A phenylalanine on a helix of the target, a bacterial DUF4911 domain-containing protein, offers its flat, nonpolar ring to a binder. The site around it includes leucines and charged side chains from the same helix and extends onto the neighboring strands. The binder is a helical miniprotein of 94 residues. All structures here are computed, and the effect of each sequence change is inferred from those predictions rather than measured.

Target sequence: MRYEIRLEGHLGDDWADWFGGLVLVQEGEGTTRLICSVADQAALFGILKKVRDLGMPLLSLVRVHDR

Starting binder: SPEEEALRALQEMPLREVYEIIKGALERLAEENGSEQARDMLEWVEDWLEKLEREAEEAEAGEGISREEAEADRNYFIEVSFRLLVKLEEEAAS

Predicted starting complex, target first:
Amino acid sequence: MRYEIRLEGHLGDDWADWFGGLVLVQEGEGTTRLICSVADQAALFGILKKVRDLGMPLLSLVRVHDR
Amino acid sequence: SPEEEALRALQEMPLREVYEIIKGALERLAEENGSEQARDMLEWVEDWLEKLEREAEEAEAGEGISREEAEADRNYFIEVSFRLLVKLEEEAAS
């Protein structure tokens, strides 16, 4: 399953390892996008709990649907 | 602010009752506004409710994670779900 998480604030690429190696994209307007491939919803919540620990506001959580 | 007051109130309610409130709002967004994001959100809020209920039962039995960890997970689930719901409702109203 693939998700995109948008956070308010800048988060440098160095933080990718802290999340367990997901992809970070700086979107320029003070927003960081996390691109996540997870096996299940428990893994997704683990990533969200790390976002909580950073204190960065969660702006969106969107599932990426492939055909 | 009214939003923060609502969040605090939700976090003091039984988890099943909070879930029903959030689920009902998401169902309206999916049906009345055609929100695909609301449909996607309905799936993971249900899965998370089931996980959180098991965590709470295990914590009460002295198994699994601690009561404190279970409560922290519960409160965070409510916060995330509430804030995402508010954003979806604002988008539907604009």

The binder's third and fourth helices face the target's Phe45 and its surroundings. Each variant is made from the best design so far, called the parent, and compared with it.

A72L with D73E is predicted to be unfavorable for binding the target. In the parent, the binder's Ala72 only grazes the target's Arg52, while its Asp73 rests against the target's Phe45 and forms a salt bridge with Lys49. Leucine adds nonpolar bulk, and glutamate carries the same charge one carbon farther out. The variant has no reliable modelled placement, and either mutation could be responsible. Neither is kept.

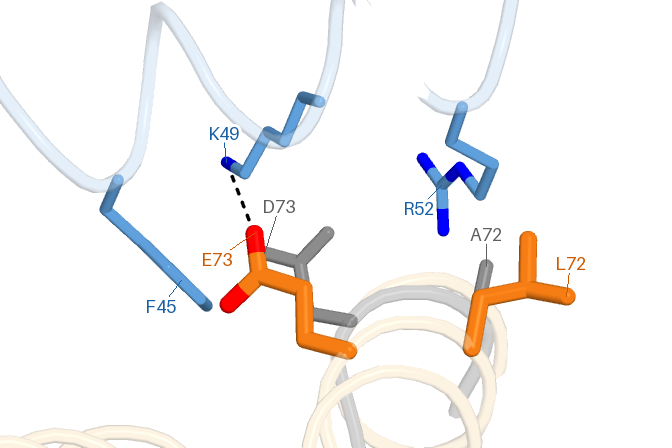
D73E and A72L near the target's Phe45, Lys49 and Arg52, with old side chains in gray, new ones in orange and target residues in blue. Here and below, any dashes link polar atoms that lie close in one sampled model; the text goes by what most predictions agree on, which may be fewer bonds.

In the D47A variant, the predicted interaction with the target is strengthened. The binder's Asp47 lies against the target's Gln41, and alanine keeps that contact, while the binder's Asp73 gains packing against the target's Lys49. A carboxylate is costly to shield from water when it has no charged partner, so removing it may make the same contact cheaper. This variant becomes the parent.

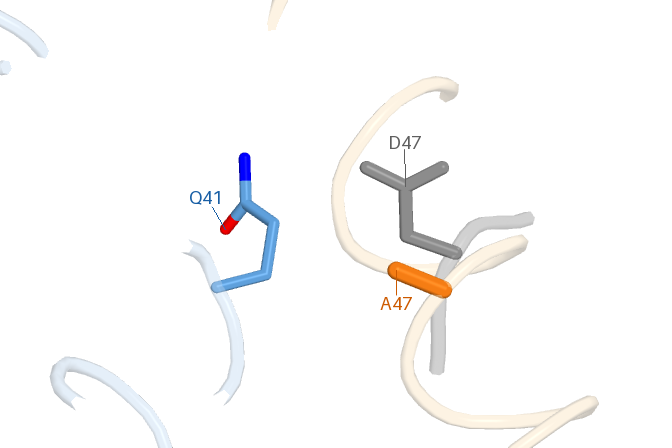
D47A beside the target's Gln41.

D73N and Y76K, applied together, yield what is predicted to be a far looser binder. The parent's Asp73 now pairs with both Lys49 and Arg52 of the target. Its Tyr76 packs against the target's Leu48, Lys49 and Arg52 and hydrogen-bonds to the backbone of Leu48. The mutations remove a negative charge and replace a ring with a positive charge, plausibly a poor match for this basic patch, though their effects cannot be separated. No dependable complex emerges, and the parent stays.

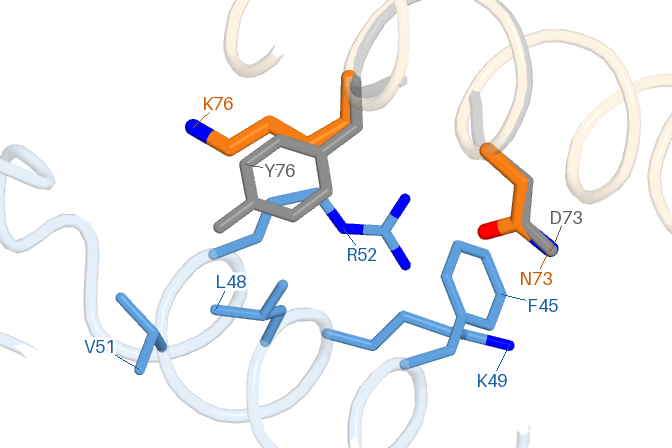
Y76K and D73N, laid onto the parent's pose, with the target's Phe45, Leu48, Lys49, Val51 and Arg52.

The Y76F variant, built from the same parent, is computed to be much the weaker binder. Phenylalanine keeps the ring of the binder's Tyr76 and lacks only its hydroxyl, yet the binding mode becomes uncertain. The likely inference is that the hydrogen bond to the backbone of the target's Leu48 matters, and that ring packing alone cannot replace it. Tyrosine is retained.

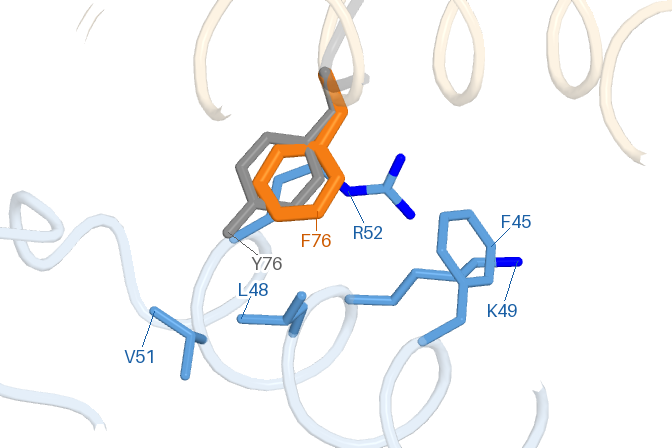
Y76F among the target's Phe45, Leu48, Lys49, Val51 and Arg52.

For the W44A variant, the modelled interface binds far worse. The binder's Trp44 spans the target's Gln41 on the helix and Leu61 on a strand. With alanine, the binder finds no convincing position on the target. A lone methyl group probably supplies too little nonpolar surface between these elements, and the mutation is dropped.

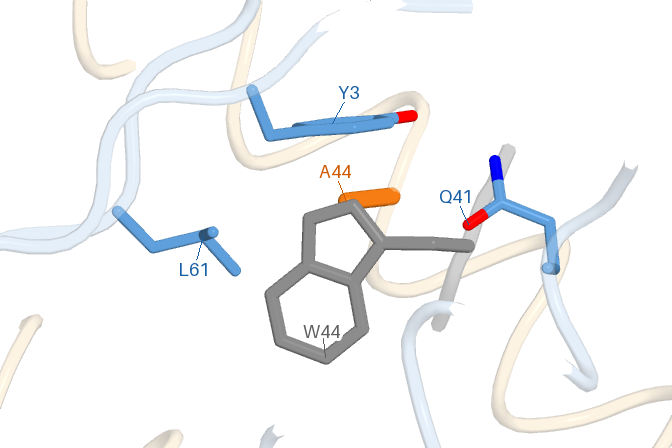
W44A with the target's Tyr3, Gln41 and Leu61.

Y76W greatly weakens predicted binding. Tryptophan is aromatic and can donate a hydrogen bond, but it is wider than tyrosine and its donor sits elsewhere. The parent's contacts with the target's Leu48, Lys49 and Arg52 give way to an uncertain arrangement. Together with Y76F, this suggests that the site needs tyrosine's particular combination of ring and terminal hydroxyl. The parent is unchanged.

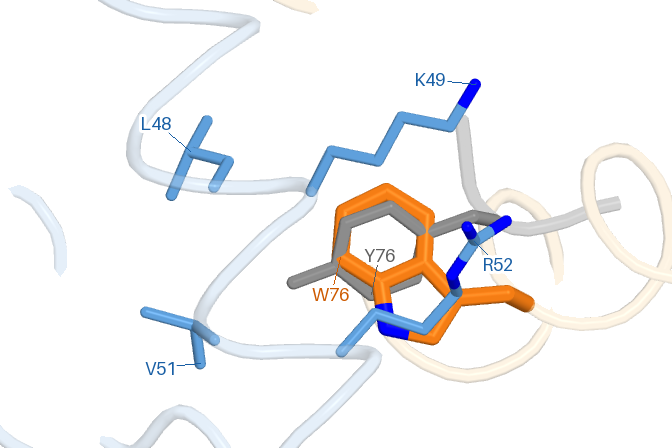
Y76W beside the target's Leu48, Lys49, Val51 and Arg52.

W48F is computed to be favorable for binding the target. In the current parent, the binder's Trp48 touches the target's Phe45 and Leu48. Phenylalanine keeps both and also reaches the target's Gln41 and Leu44, while the binder's Leu52 comes to rest on the target's Phe45. The smaller ring appears to settle more snugly against the helix, showing how less bulk can give broader contact. W48F is carried forward.

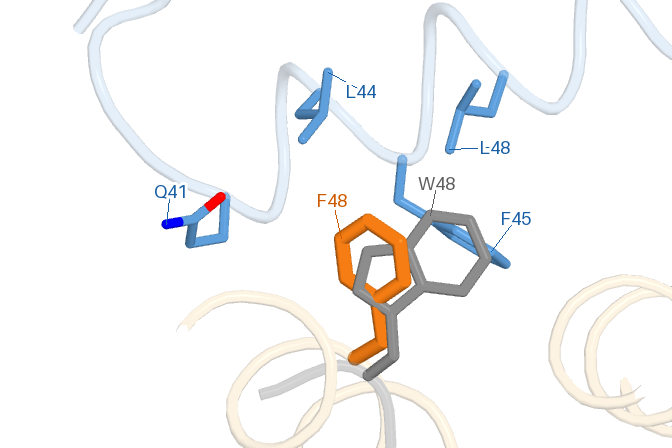
W48F against the target's Gln41, Leu44, Phe45 and Leu48.

In the E43K variant, the modelled interaction is greatly weakened. The binder's Glu43 forms a salt bridge with the target's Arg63, whereas lysine puts a positive charge near that arginine. The binder's Leu52 also loses touch with the target's Phe45. Exchanging attraction for repulsion is the likely cause, and glutamate stays.

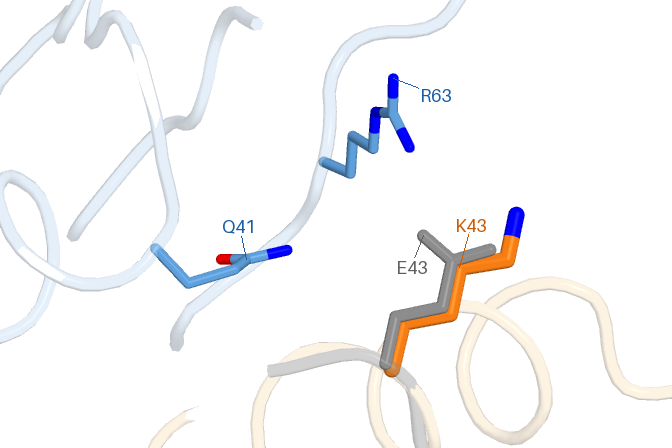
E43K near the target's Gln41 and Arg63.

F48Q, applied to this binder, yields a much looser predicted complex. The binder's Phe48 sits against the target's Gln41, Leu44, Phe45 and Leu48, a mostly hydrophobic surface. Glutamine offers a flexible chain and a polar amide that such a surface probably cannot satisfy. The variant cannot be placed with confidence and is set aside.

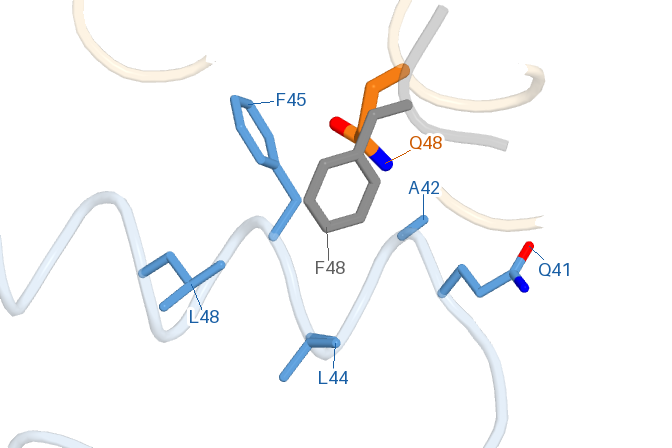
F48Q with the target's Gln41, Ala42, Leu44, Phe45 and Leu48.

The E43D variant is predicted to be neither appreciably stronger nor weaker than the parent. Aspartate keeps the negative charge but is shorter, so the salt bridge to the target's Arg63 fades to marginal contact with Arg63 and Gln41. Read alongside E43K, this suggests that avoiding a positive charge matters more here than forming a close ion pair. With no clear gain, the parent keeps Glu43.

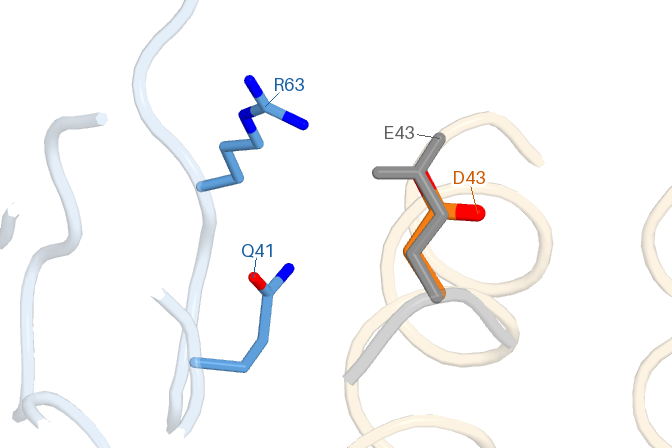
E43D near the target's Gln41 and Arg63.

For the L84R variant, the interface is expected to bind far worse. The binder's Leu84 packs on the target's strand at Ser60 and Leu61. Arginine brings a long, charged side chain to a spot with no acidic partner among those contacts, which may explain why no well-defined complex is predicted. Leucine remains.

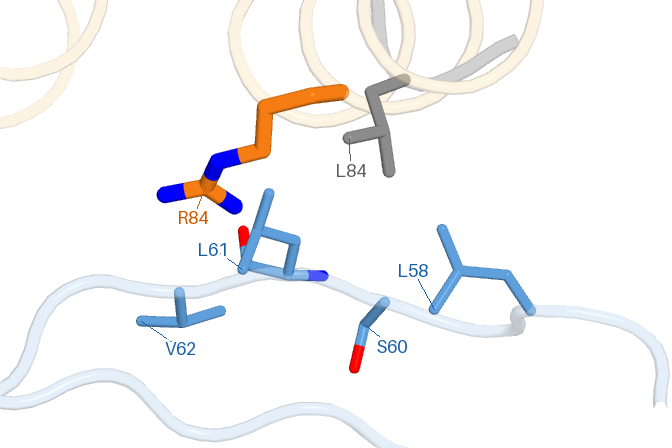
L84R beside the target's Leu58, Ser60, Leu61 and Val62.

F48H sharply weakens computed binding. Histidine preserves a flat ring, but a smaller and more polar one, and the packing on the target's Gln41, Leu44, Phe45 and Leu48 is replaced by an unreliable pose. As with glutamine, polarity seems ill suited to this patch, even in an aromatic side chain. The mutation is not kept.

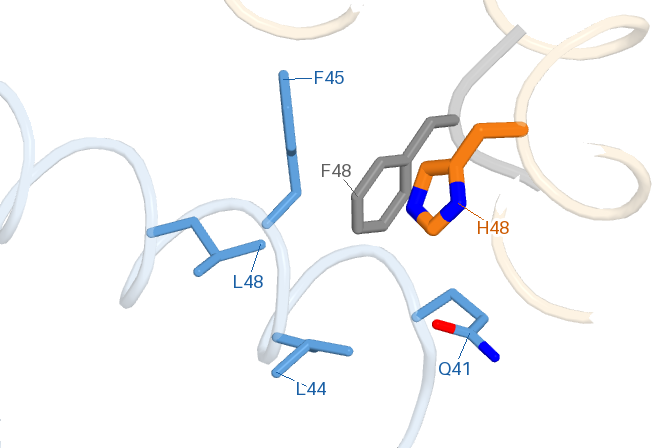
F48H against the target's Gln41, Leu44, Phe45 and Leu48.

F48A with D73E is predicted to be strongly unfavorable. Alanine removes the binder's ring from the hydrophobic patch, while glutamate lengthens the side chain that pairs with the target's Lys49 and Arg52. The resulting placement is uncertain. Losing the ring would fit the other results at binder position 48, but D73E has appeared only in pairs, so its share is unknown. Both are dropped.

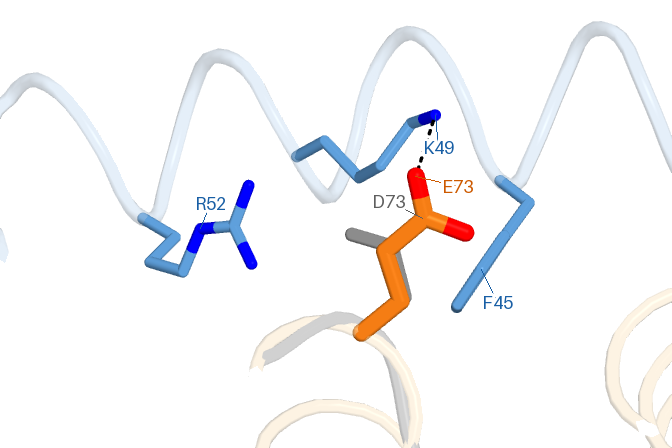
D73E near the target's Phe45, Lys49 and Arg52.

In the A72R variant, the computed interaction with the target is strengthened. The parent's Ala72 makes a backbone hydrogen bond with the target's Arg52. Arginine keeps it, packs along Arg52 and reaches the target's Asp53 to form a salt bridge. Two positive charges now lie close together, but the added packing and ion pair apparently outweigh that cost. This variant is the new parent.

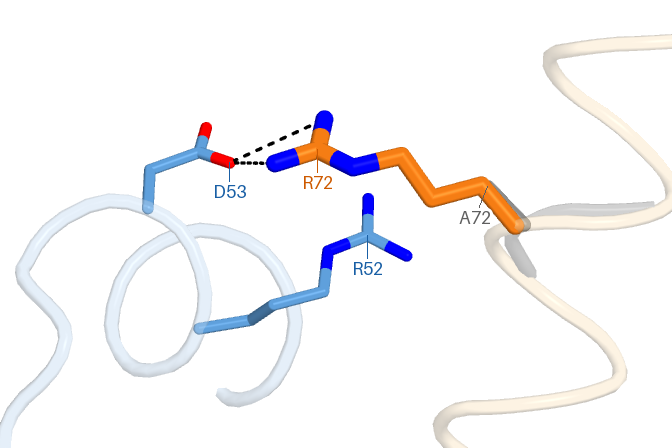
A72R with the target's Arg52 and Asp53.

W44V and L88Y, applied together, yield a binder predicted to be tighter. The binder's Trp44, by now packing on the target's Leu44 and Leu61, becomes a valine touching the target's Leu44 and Tyr3. The binder's Leu88 has no consistent target contact, whereas tyrosine there hydrogen-bonds to the backbone of the target's Leu61.

The surroundings shift too. The binder's Glu43 gains packing and a hydrogen bond with the target's Gln41, and its Glu55 meets the target's Phe45. Meanwhile its Phe48 releases the target's Gln41 and Leu44, and its Asp73 leaves the target's Phe45. Neither mutation can be credited alone, but in this setting valine evidently suffices where alanine earlier did not. Both are carried forward.

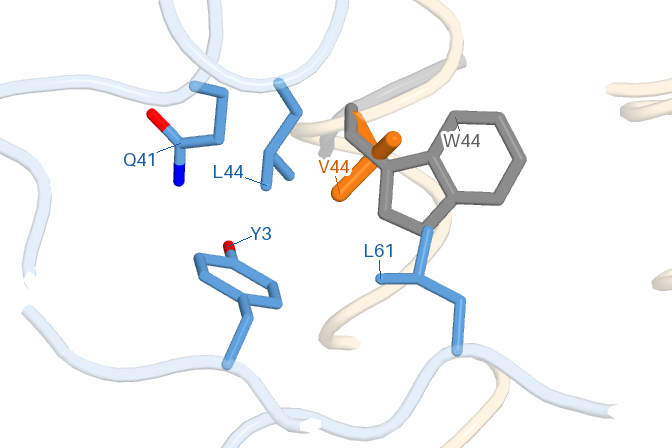
W44V among the target's Tyr3, Gln41, Leu44 and Leu61.

The D40T and K87Q variant is predicted to be by far the weaker binder next to its parent. The binder's Asp40 packs on the target's Arg63 and His65 and hydrogen-bonds to His65. Threonine touches the target's Val62 and Arg63 but loses the histidine. The binder's Lys87 rests on the target's Ser60, while glutamine instead bonds to the backbone of the target's Leu59. The binder's Glu43 also loses its hold on the target's Gln41. Removing an acid from beside the arginine and histidine may be costly, but the two mutations are not tested apart. The parent stays.

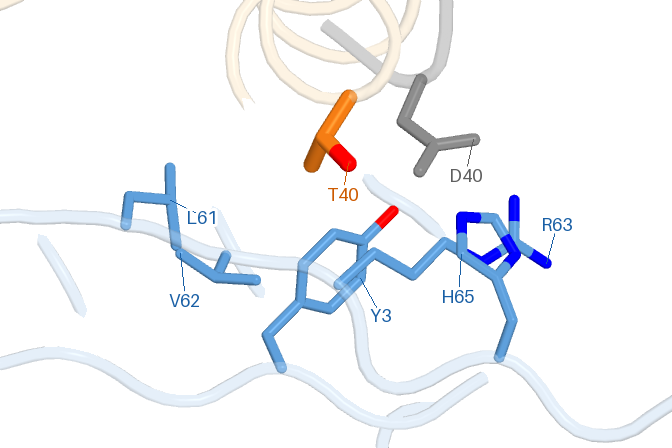
D40T with the target's Tyr3, Leu61, Val62, Arg63 and His65.

The best design overall carries W44V, D47A, W48F, A72R and L88Y. It has a confidently modelled interface and is predicted to bind far better than the starting design.

Final binder: SPEEEALRALQEMPLREVYEIIKGALERLAEENGSEQARDMLEVVEAFLEKLEREAEEAEAGEGISREEAERDRNYFIEVSFRLLVKYEEEAAS

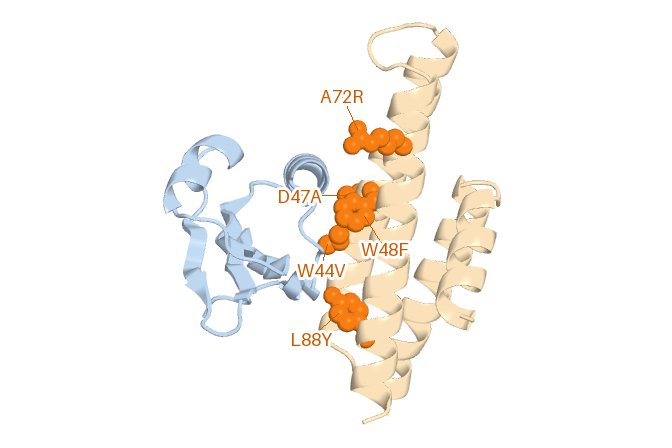
The whole final complex, with the target in pale blue, the binder in pale orange and side chains that differ from the start as orange spheres.

Against this target, the predictions favor a hydrophobic center with precisely placed polar groups around it. Binder position 48 does best with phenylalanine against the target's Phe45 and Leu48, ahead of tryptophan and far ahead of glutamine or histidine. Position 76 calls for tyrosine, which bonds to the target's helix backbone, and neither phenylalanine nor tryptophan substitutes. Position 84 favors leucine over arginine on the target's strand. Position 44 appears to need more nonpolar bulk than alanine, with valine serving when accompanied by Tyr88, and position 47 prefers alanine to aspartate.

Around the edge, the predictions favor arginine at binder position 72 to reach the target's Asp53, and either acid, but not lysine, at position 43 near the target's Arg63. The binder's Asp73, facing the target's Lys49 and Arg52, and its Asp40, facing the target's His65, are worth keeping, though each was changed only alongside another mutation. The main things to avoid are polar groups in the hydrophobic center, positive charge beside the target's Arg63, and loss of the hydroxyl on the binder's Tyr76.